# Designing a minibinder for a peptidyl-prolyl cis-trans isomerase

The target is a peptidyl-prolyl cis-trans isomerase from Candidatus Hydrogenedentes.

Target sequence: MQRAQAGDRVAVNYRVTRMDGEVVDASPEGETLELVIGANRHLPGFETAVLGMAPGESRELVLPPEEAFGVFDPELVVEIAAEHFPEGRIPETGRRFVMETADGGRSLLTVVAVDGDQVVVDANHPLVGEALRVELSLSAILGPGGEPETAVTA

Starting binder: RRVLDARGSRFTEVDPEDVIPAPEPPPFASEARLRRLARRRAPDAEVDVFPGPPEFGPYWYVVLRRPRRR

Predicted starting complex, target first:
Amino acid sequence: MQRAQAGDRVAVNYRVTRMDGEVVDASPEGETLELVIGANRHLPGFETAVLGMAPGESRELVLPPEEAFGVFDPELVVEIAAEHFPEGRIPETGRRFVMETADGGRSLLTVVAVDGDQVVVDANHPLVGEALRVELSLSAILGPGGEPETAVTA
Amino acid sequence: RRVLDARGSRFTEVDPEDVIPAPEPPPFASEARLRRLARRRAPDAEVDVFPGPPEFGPYWYVVLRRPRRR
Repeated sequence: MQRAQAGDRVAVNYRVTRMDGEVVDASPEGETLELVIGANRHLPGFETAVLGMAPGESRELVLPPEEAFGVFDPELVVEIAAEHFPEGRIPETGRRFVMETADGGRSLLTVVAVDGDQVVVDANHPLVGEALRVELSLSAILGPGGEPETAVTA
Repeated sequence: RRVLDARGSRFTEVDPEDVIPAPEPPPFASEARLRRLARRRAPDAEVDVFPGPPEFGPYWYVVLRRPRRR
């Protein structure tokens, strides 16, 4: 039986959950995700898990944070003067805001502390520091996808 | 801890349950794909989809905005 190898184009079904069971993402019913193994377009643990699967096989794995959304970055915890928040009001901890800068950039911020008239916000991705459970099933090996000779970018 | 100069910025509060982390395996989630996913899950909500700043990695955010006027 053919097994998935680096360079193959494959069709998979998947389900990604937090360790508490909340579904983060899943392939839609009746729909598969096509990917080329080794194209480095997916979470690292995801591509590794597909190697060696035969069609009809399923695997479950846990991705540690460094193989998922990364580890917490304390450089992304910053202070913002409270006057910039709506109506100049000091927000409660746990509130979330989309900040749109004058140049049009947007960030999701979570209030983690208030220190006088300074608001401490966390701009890390909401899933940073979390391990994720991944369920995969290989639906088909669609054939060699081949890496294009010029496809060496990110 | 740095102080961010937020002059000229606009802040819009969002409910925590209306923020969908958008981890897509593959990591290159298209805006169009994320919008379709969000509309299937919350057809009555306005959907705001945007990339994070590059220093936050290649991740996208999906924010649902439900009408609160009633």

All structures and binding outcomes described here are computed, and none has been measured.

## 1. R1E + A22S

The binder's Arg1 lies against the target's Val77, Val78 and Val120 and forms a salt bridge with Glu79, while binder Ala22 grazes the target's His125. Predicted affinity is essentially unchanged, so the starting sequence remains the working design. Glu1 sits near a like charge without evident penalty, suggesting that the bridge is dispensable. Ser22 stays peripheral.

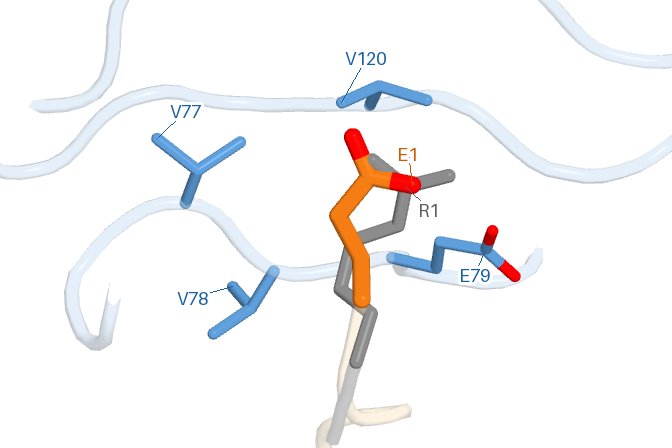
R1E beside target Val77, Val78, Glu79 and Val120, with the old side chain gray, the new one orange and target residues blue. Only one of the repeated predictions is pictured each time, with dashes for its possible hydrogen bonds; the text goes by what most predictions agree on, which may be fewer bonds.

## 2. A6L + T12M

Binder Ala6 rests on the target's His84, and binder Thr12 shares a backbone hydrogen bond with target Val98. By the model, this mutant is less likely to bind, and it is set aside. It cannot be placed reliably on the target, so the contacts offer no explanation.

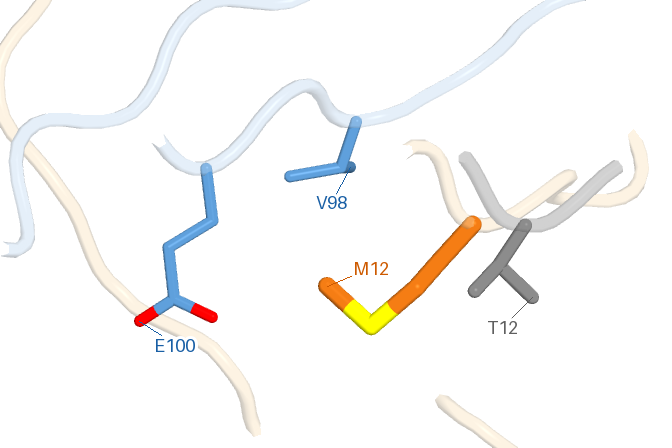
T12M with target Val98 and Glu100.

## 3. A22G + F28Y

In the binder's long loop, Ala22 brushes the target's His125 and Phe28 leans on its Arg41. Predicted affinity holds steady, and neither substitution is kept. Gly22 skims target Phe69 and Tyr28 meets target Asn40, apparently trading one surface contact for another.

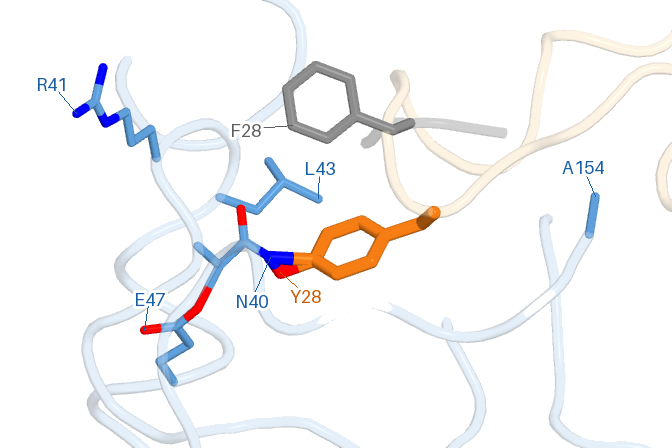
F28Y near target Asn40, Arg41, Leu43 and Glu47.

## 4. E13L + P51Y

Glu13, in the binder's first strand, pairs with the target's Arg95 and touches Phe97. Pro51, in its second strand, only just reaches target Arg106. Predicted affinity rises, and this mutant becomes the working design.

Leu13 gives up the salt bridge for a nonpolar contact with target Pro91, while Tyr51 remains marginal. Binder Ala6 and Arg7 settle against target His84 as binder Phe11 leaves it. The repacking may explain the gain, but neither substitution can be credited alone.

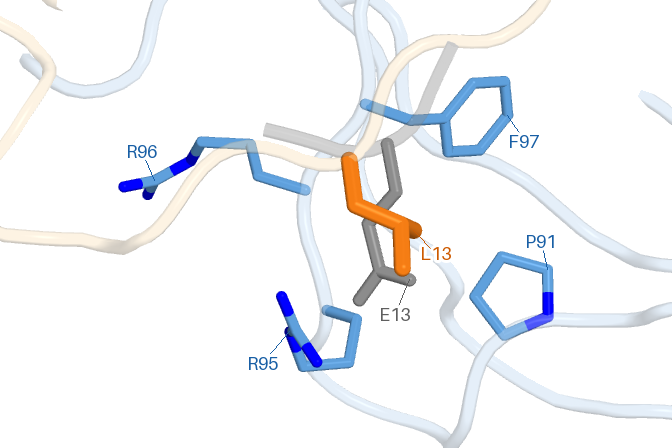
E13L among target Pro91, Arg95, Arg96 and Phe97.

## 5. E24P + P25I

The binder's Glu24 lightly touches the target's Leu43, Ala68 and Phe69, and its Pro25 lies on target Arg41, His42 and Leu43. The model finds this mutant more likely to bind, and both substitutions are carried forward.

Pro24 nestles against target Ala68, Phe69 and Leu132, and Ile25 against His42 and Leu43. Binder Pro27 and Phe28 now reach Leu43 too. This largely hydrophobic patch plausibly suits proline better than a carboxylate, which is costly to strip of water.

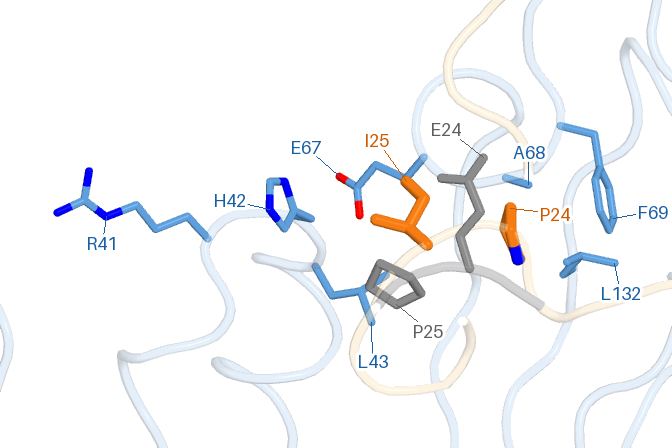
E24P + P25I with target Arg41, His42, Leu43, Ala68, Phe69 and Leu132.

## 6. L4W + F28L

Binder Leu4 contacts the target's Val78 and Ile80 and hydrogen-bonds to the Glu79 backbone. Binder Phe28 now sits among target Tyr14, Leu33, Leu43 and Phe46. There is little change in predicted affinity, and the working design stands.

Trp4 keeps the backbone bond and touches target Ile80 and Met99. Leu28 retains only Tyr14, but binder Ile25 reaches target Phe46 and Leu63, perhaps compensating for the missing ring.

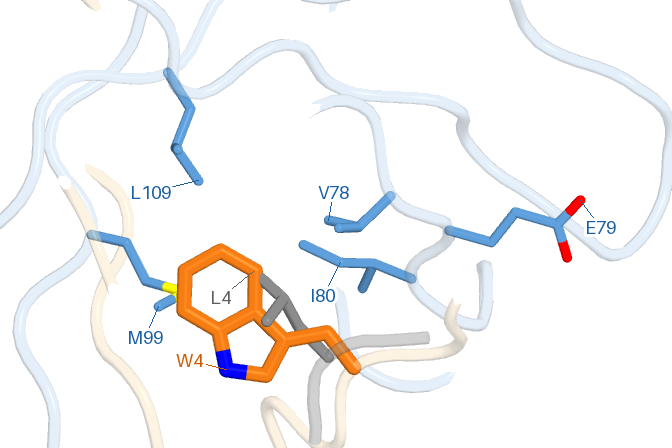
L4W beside target Val78, Glu79, Ile80 and Met99.

## 7. F50L

Phe50, in the binder's second strand, lies across the target's Val98, Arg106 and Ser107. Predicted affinity falls sharply, and Phe50 stays. Leucine loses Ser107, and the salt bridge from binder Arg10 to target Glu100 also disappears. A broad, flat ring probably covers this strand surface better than a branched chain does.

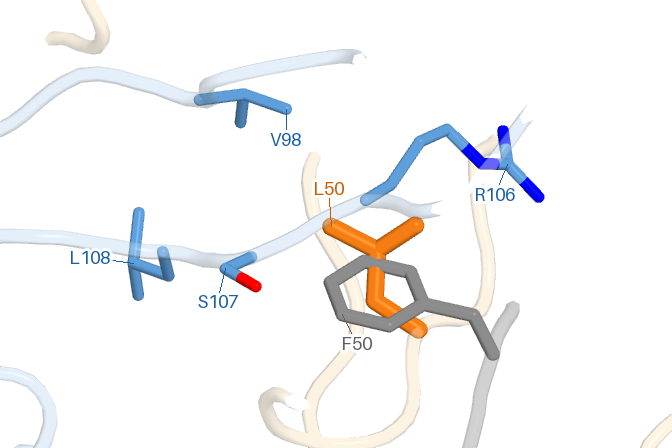
F50L against target Val98, Arg106, Ser107 and Leu108.

## 8. R1I + A22W

Binder Arg1 bridges to the target's Glu79 amid several valines, and binder Ala22 skims target Val24 and Phe69. The mutant is much less likely to bind, by the model, and is discarded.

Ile1 loses the bridge and target Val120. Trp22 presses on target Val24, while binder residues 21, 23 and 24 each lose a contact. Since R1E was tolerated earlier, loop crowding by tryptophan is the likelier cause, although it is not isolated.

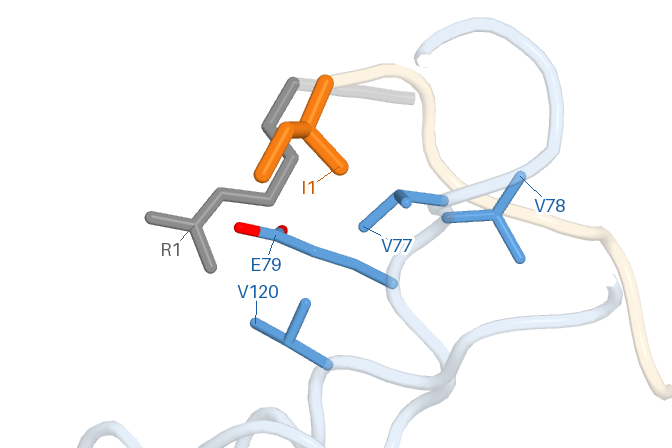
R1I with target Val77, Val78, Glu79 and Val120.

## 9. L4F

The binder's Leu4 sits on the target's Val78 and Ile80, with a backbone bond to Glu79. With phenylalanine, predicted affinity falls, so leucine is retained. The bond survives, but the ring leaves Ile80 for Met99 and Thr101. Trp4 kept Ile80 in mutant 6, so that contact may matter more than size, though F28L complicates the comparison.

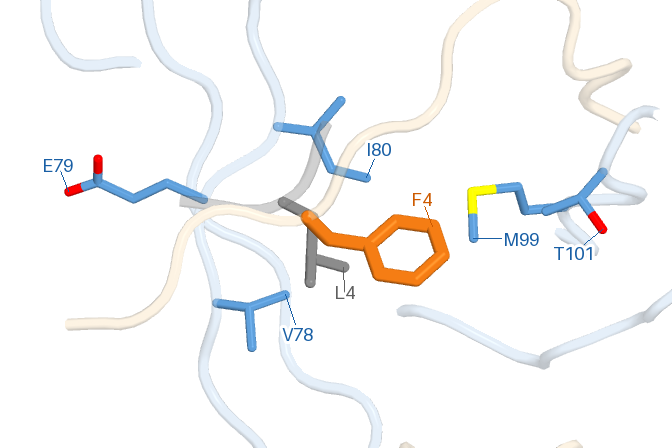
L4F near target Val78, Ile80, Met99 and Thr101.

## 10. F50I

Binder Phe50 spans the target's Val98, Arg106 and Ser107. The model rates the isoleucine mutant less likely to bind, and the working design is unchanged. Like leucine, isoleucine misses Ser107, supporting the inference that hydrophobicity alone cannot replace the ring's shape.

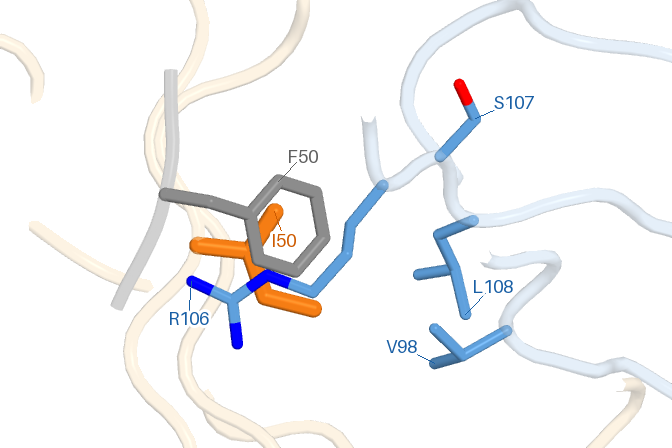
F50I against target Val98, Arg106, Ser107 and Leu108.

## 11. S9L

Ser9, just before the binder's first strand, touches the target's Met99. A steep fall in predicted affinity rules this mutant out. Leu9 adds target Thr101, but the binder shifts, and its Ala6 and Arg7 lose their hold on target His84. The larger side chain seems to gain its contact by displacing others.

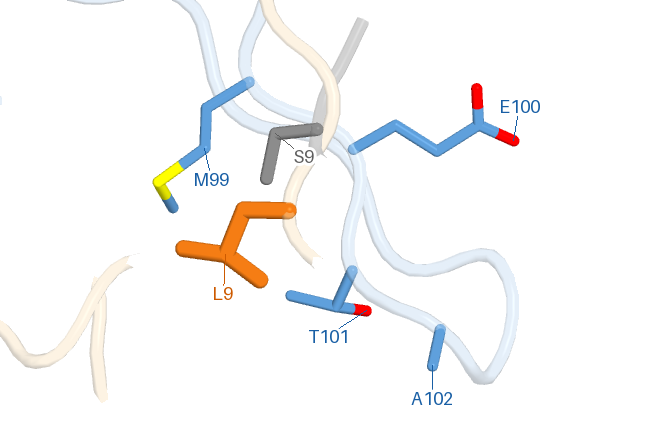
S9L beside target Met99, Glu100, Thr101 and Ala102.

## 12. R41V

Arg41, in the binder's helix, hydrogen-bonds to the backbone of the target's Val24. Predicted affinity falls, and arginine stays. Val41 makes no lasting target contact, probably because it is short and has no side-chain hydrogen-bond donor. Valine is also less favorable in a helix.

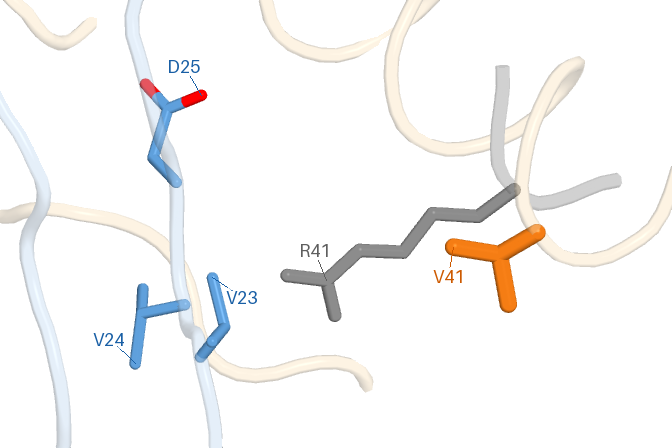
R41V near target Val23, Val24 and Asp25.

## 13. P27L

The binder's Pro27 rests on the target's Asn40 and Leu43. By the model, the mutant is about as likely to bind as the working design, which is retained. Leu27 keeps Leu43 and picks up target His42 as binder Ile25 loses it, apparently an even exchange.

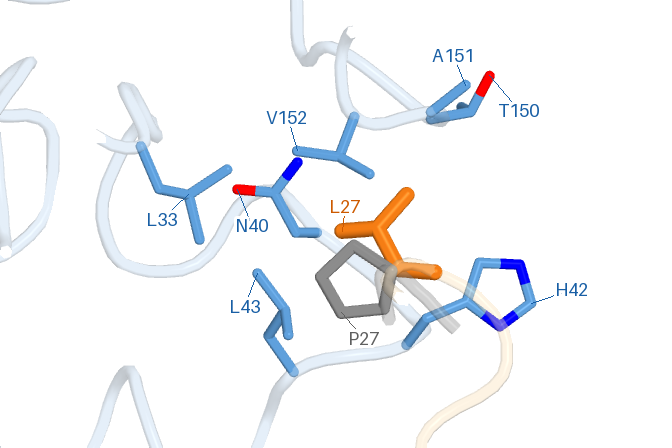
P27L with target Leu33, Asn40, His42 and Leu43.

## 14. R33Q + Y59F

Arg33, in the binder's helix, hydrogen-bonds to the target's Tyr14 and pairs with Asp25. Binder Tyr59 lies against target Phe69 and His125 and hydrogen-bonds to the backbone at Phe69 and Gly70. Predicted affinity barely moves, and neither substitution is adopted.

Gln33 has no persistent partner, and Phe59 keeps only the packing. The lost polar bonds may contribute little because water can satisfy the same groups.

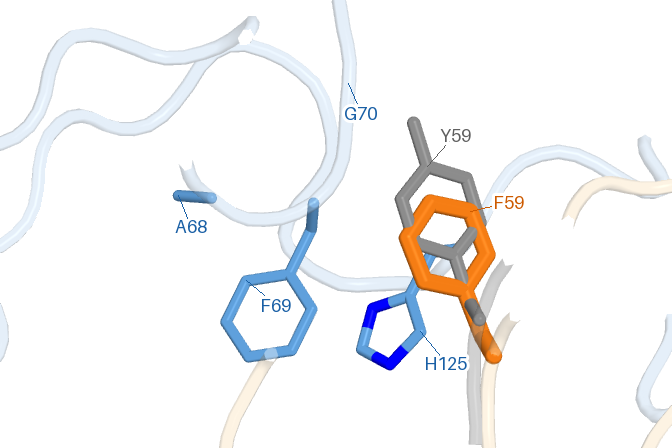
Y59F beside target Ala68, Phe69, Gly70 and His125.

## 15. A22G + Y59F

Binder Ala22 grazes the target's Val24 and Phe69, while binder Tyr59 touches target Phe69 and His125 and bonds to the backbone. Predicted affinity stays level, leaving the working design in place. Gly22 remains peripheral and Phe59 preserves the ring contacts, again suggesting that the hydroxyl is optional.

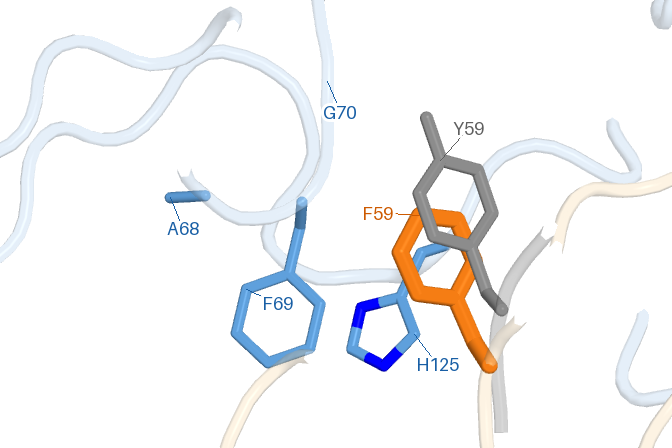
Y59F with target Ala68, Phe69, Gly70 and His125.

## 16. P24L

The binder's Pro24 fits against the target's Ala68, Phe69 and Leu132. Leucine makes binding less likely, by the model, and proline is kept. Leu24 leaves that patch and barely reaches target Val24, while binder Phe28 loses target Leu43. Both leucine and the original glutamate miss this fit, so proline's compact ring and restricted backbone probably position the loop.

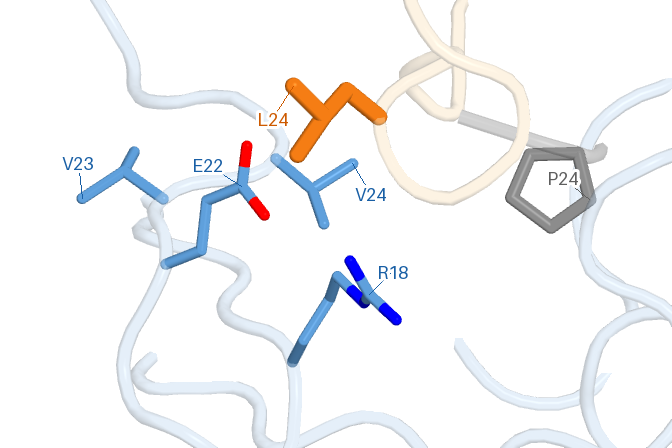
P24L near target Arg18, Glu22, Val23 and Val24, with the old binder overlaid on the new pose.

## 17. F28H + F50E

Binder Phe28 occupies the target's cluster of Tyr14, Leu33, Leu43 and Phe46, and binder Phe50 covers target Val98, Arg106 and Ser107. Predicted affinity falls a long way, and the mutant is dropped.

His28 only brushes target Arg41. Glu50 gains a salt bridge to Arg106 but loses Val98 and Ser107. Both polar replacements surrender packing, and either or both could be responsible.

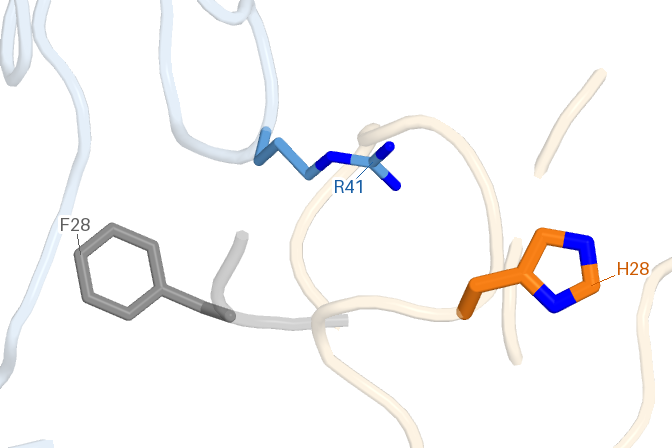
F28H near target Arg41, with the old binder overlaid on the new pose.

## 18. P53L

Pro53, in the loop after the binder's second strand, touches the target's Ser107. Here predicted affinity rises, and P53L joins the working design. Leu53 keeps Ser107, adds target Gly105 and forms a backbone hydrogen bond with Arg106. Proline lacks an amide hydrogen, so replacing it plausibly lets the binder pair further along the target's strand.

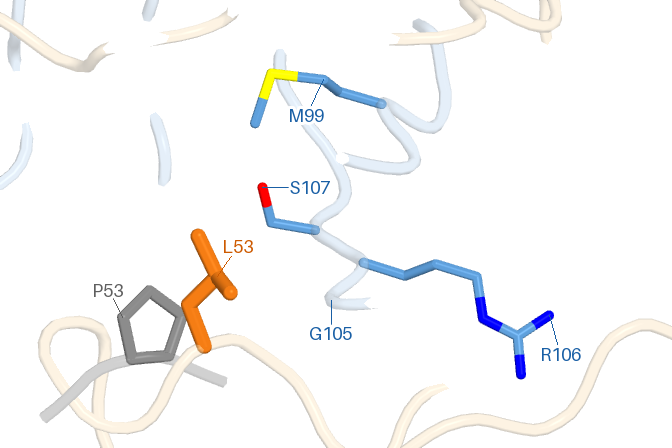
P53L with target Met99, Gly105, Arg106 and Ser107.

## 19. F28P

The binder's Phe28 contacts the target's Tyr14, Val16, Leu33, Leu43 and Phe46. The model judges the proline mutant far less likely to bind, so phenylalanine remains. Pro28 finds no stable partner, and binder Pro23 loses target Val16, Val24 and Leu132. Leucine was tolerated alongside L4W, so proline's short reach or backbone constraint is a likelier cause than lost aromaticity.

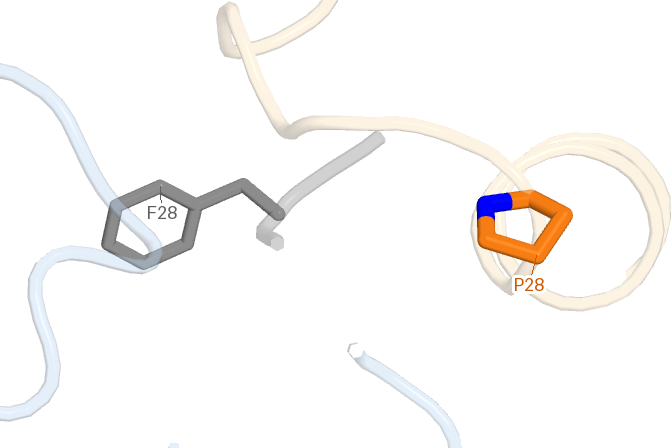
F28P with the old binder overlaid on the new pose and no target residue close enough to draw.

## What the predictions favor

The best design is mutant 18, which carries E13L + E24P + P25I + P51Y + P53L. It has a confidently modelled interface and is predicted to be far more likely to bind than the starting sequence.

Final binder: RRVLDARGSRFTLVDPEDVIPAPPIPPFASEARLRRLARRRAPDAEVDVFYGLPEFGPYWYVVLRRPRRR

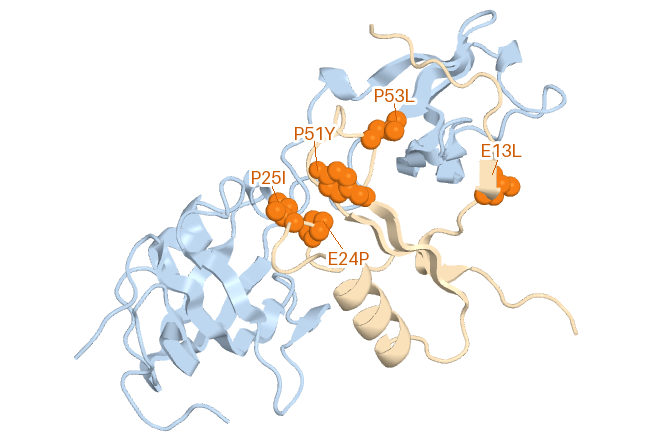
The final complex, with the target pale blue, the binder pale orange and side chains that differ from the start shown as orange spheres.

Along the target's strands, the predictions favor backbone pairing reinforced by well-fitted side chains. Binder residues 2 and 4 pair with target Glu79, residues 10, 12 and 14 with Glu100, Val98 and Arg96, and Leu53 with Arg106. Binder position 50 prefers phenylalanine to aliphatic chains, position 9 small serine to leucine, and position 4 leucine to phenylalanine. Leu13 and Tyr51 are supported only as a pair.

On the target's hydrophobic patch, the predictions favor binder Pro24 against Ala68 and Phe69, nonpolar Ile25 beside Leu43, and a sizeable hydrophobic residue at 28 reaching toward Tyr14. Binder Arg41 is worth keeping for its bond to the target backbone, whereas the polar bonds from binder residues 1, 33 and 59 appear dispensable.

The substitutions to avoid are those that push the binder out of place or give up close packing: leucine at 9 or 24, proline at 28, and any tested replacement of Phe50. Bulk at 22, histidine at 28 and A6L + T12M are also suspect, though each was tested only in a double mutant.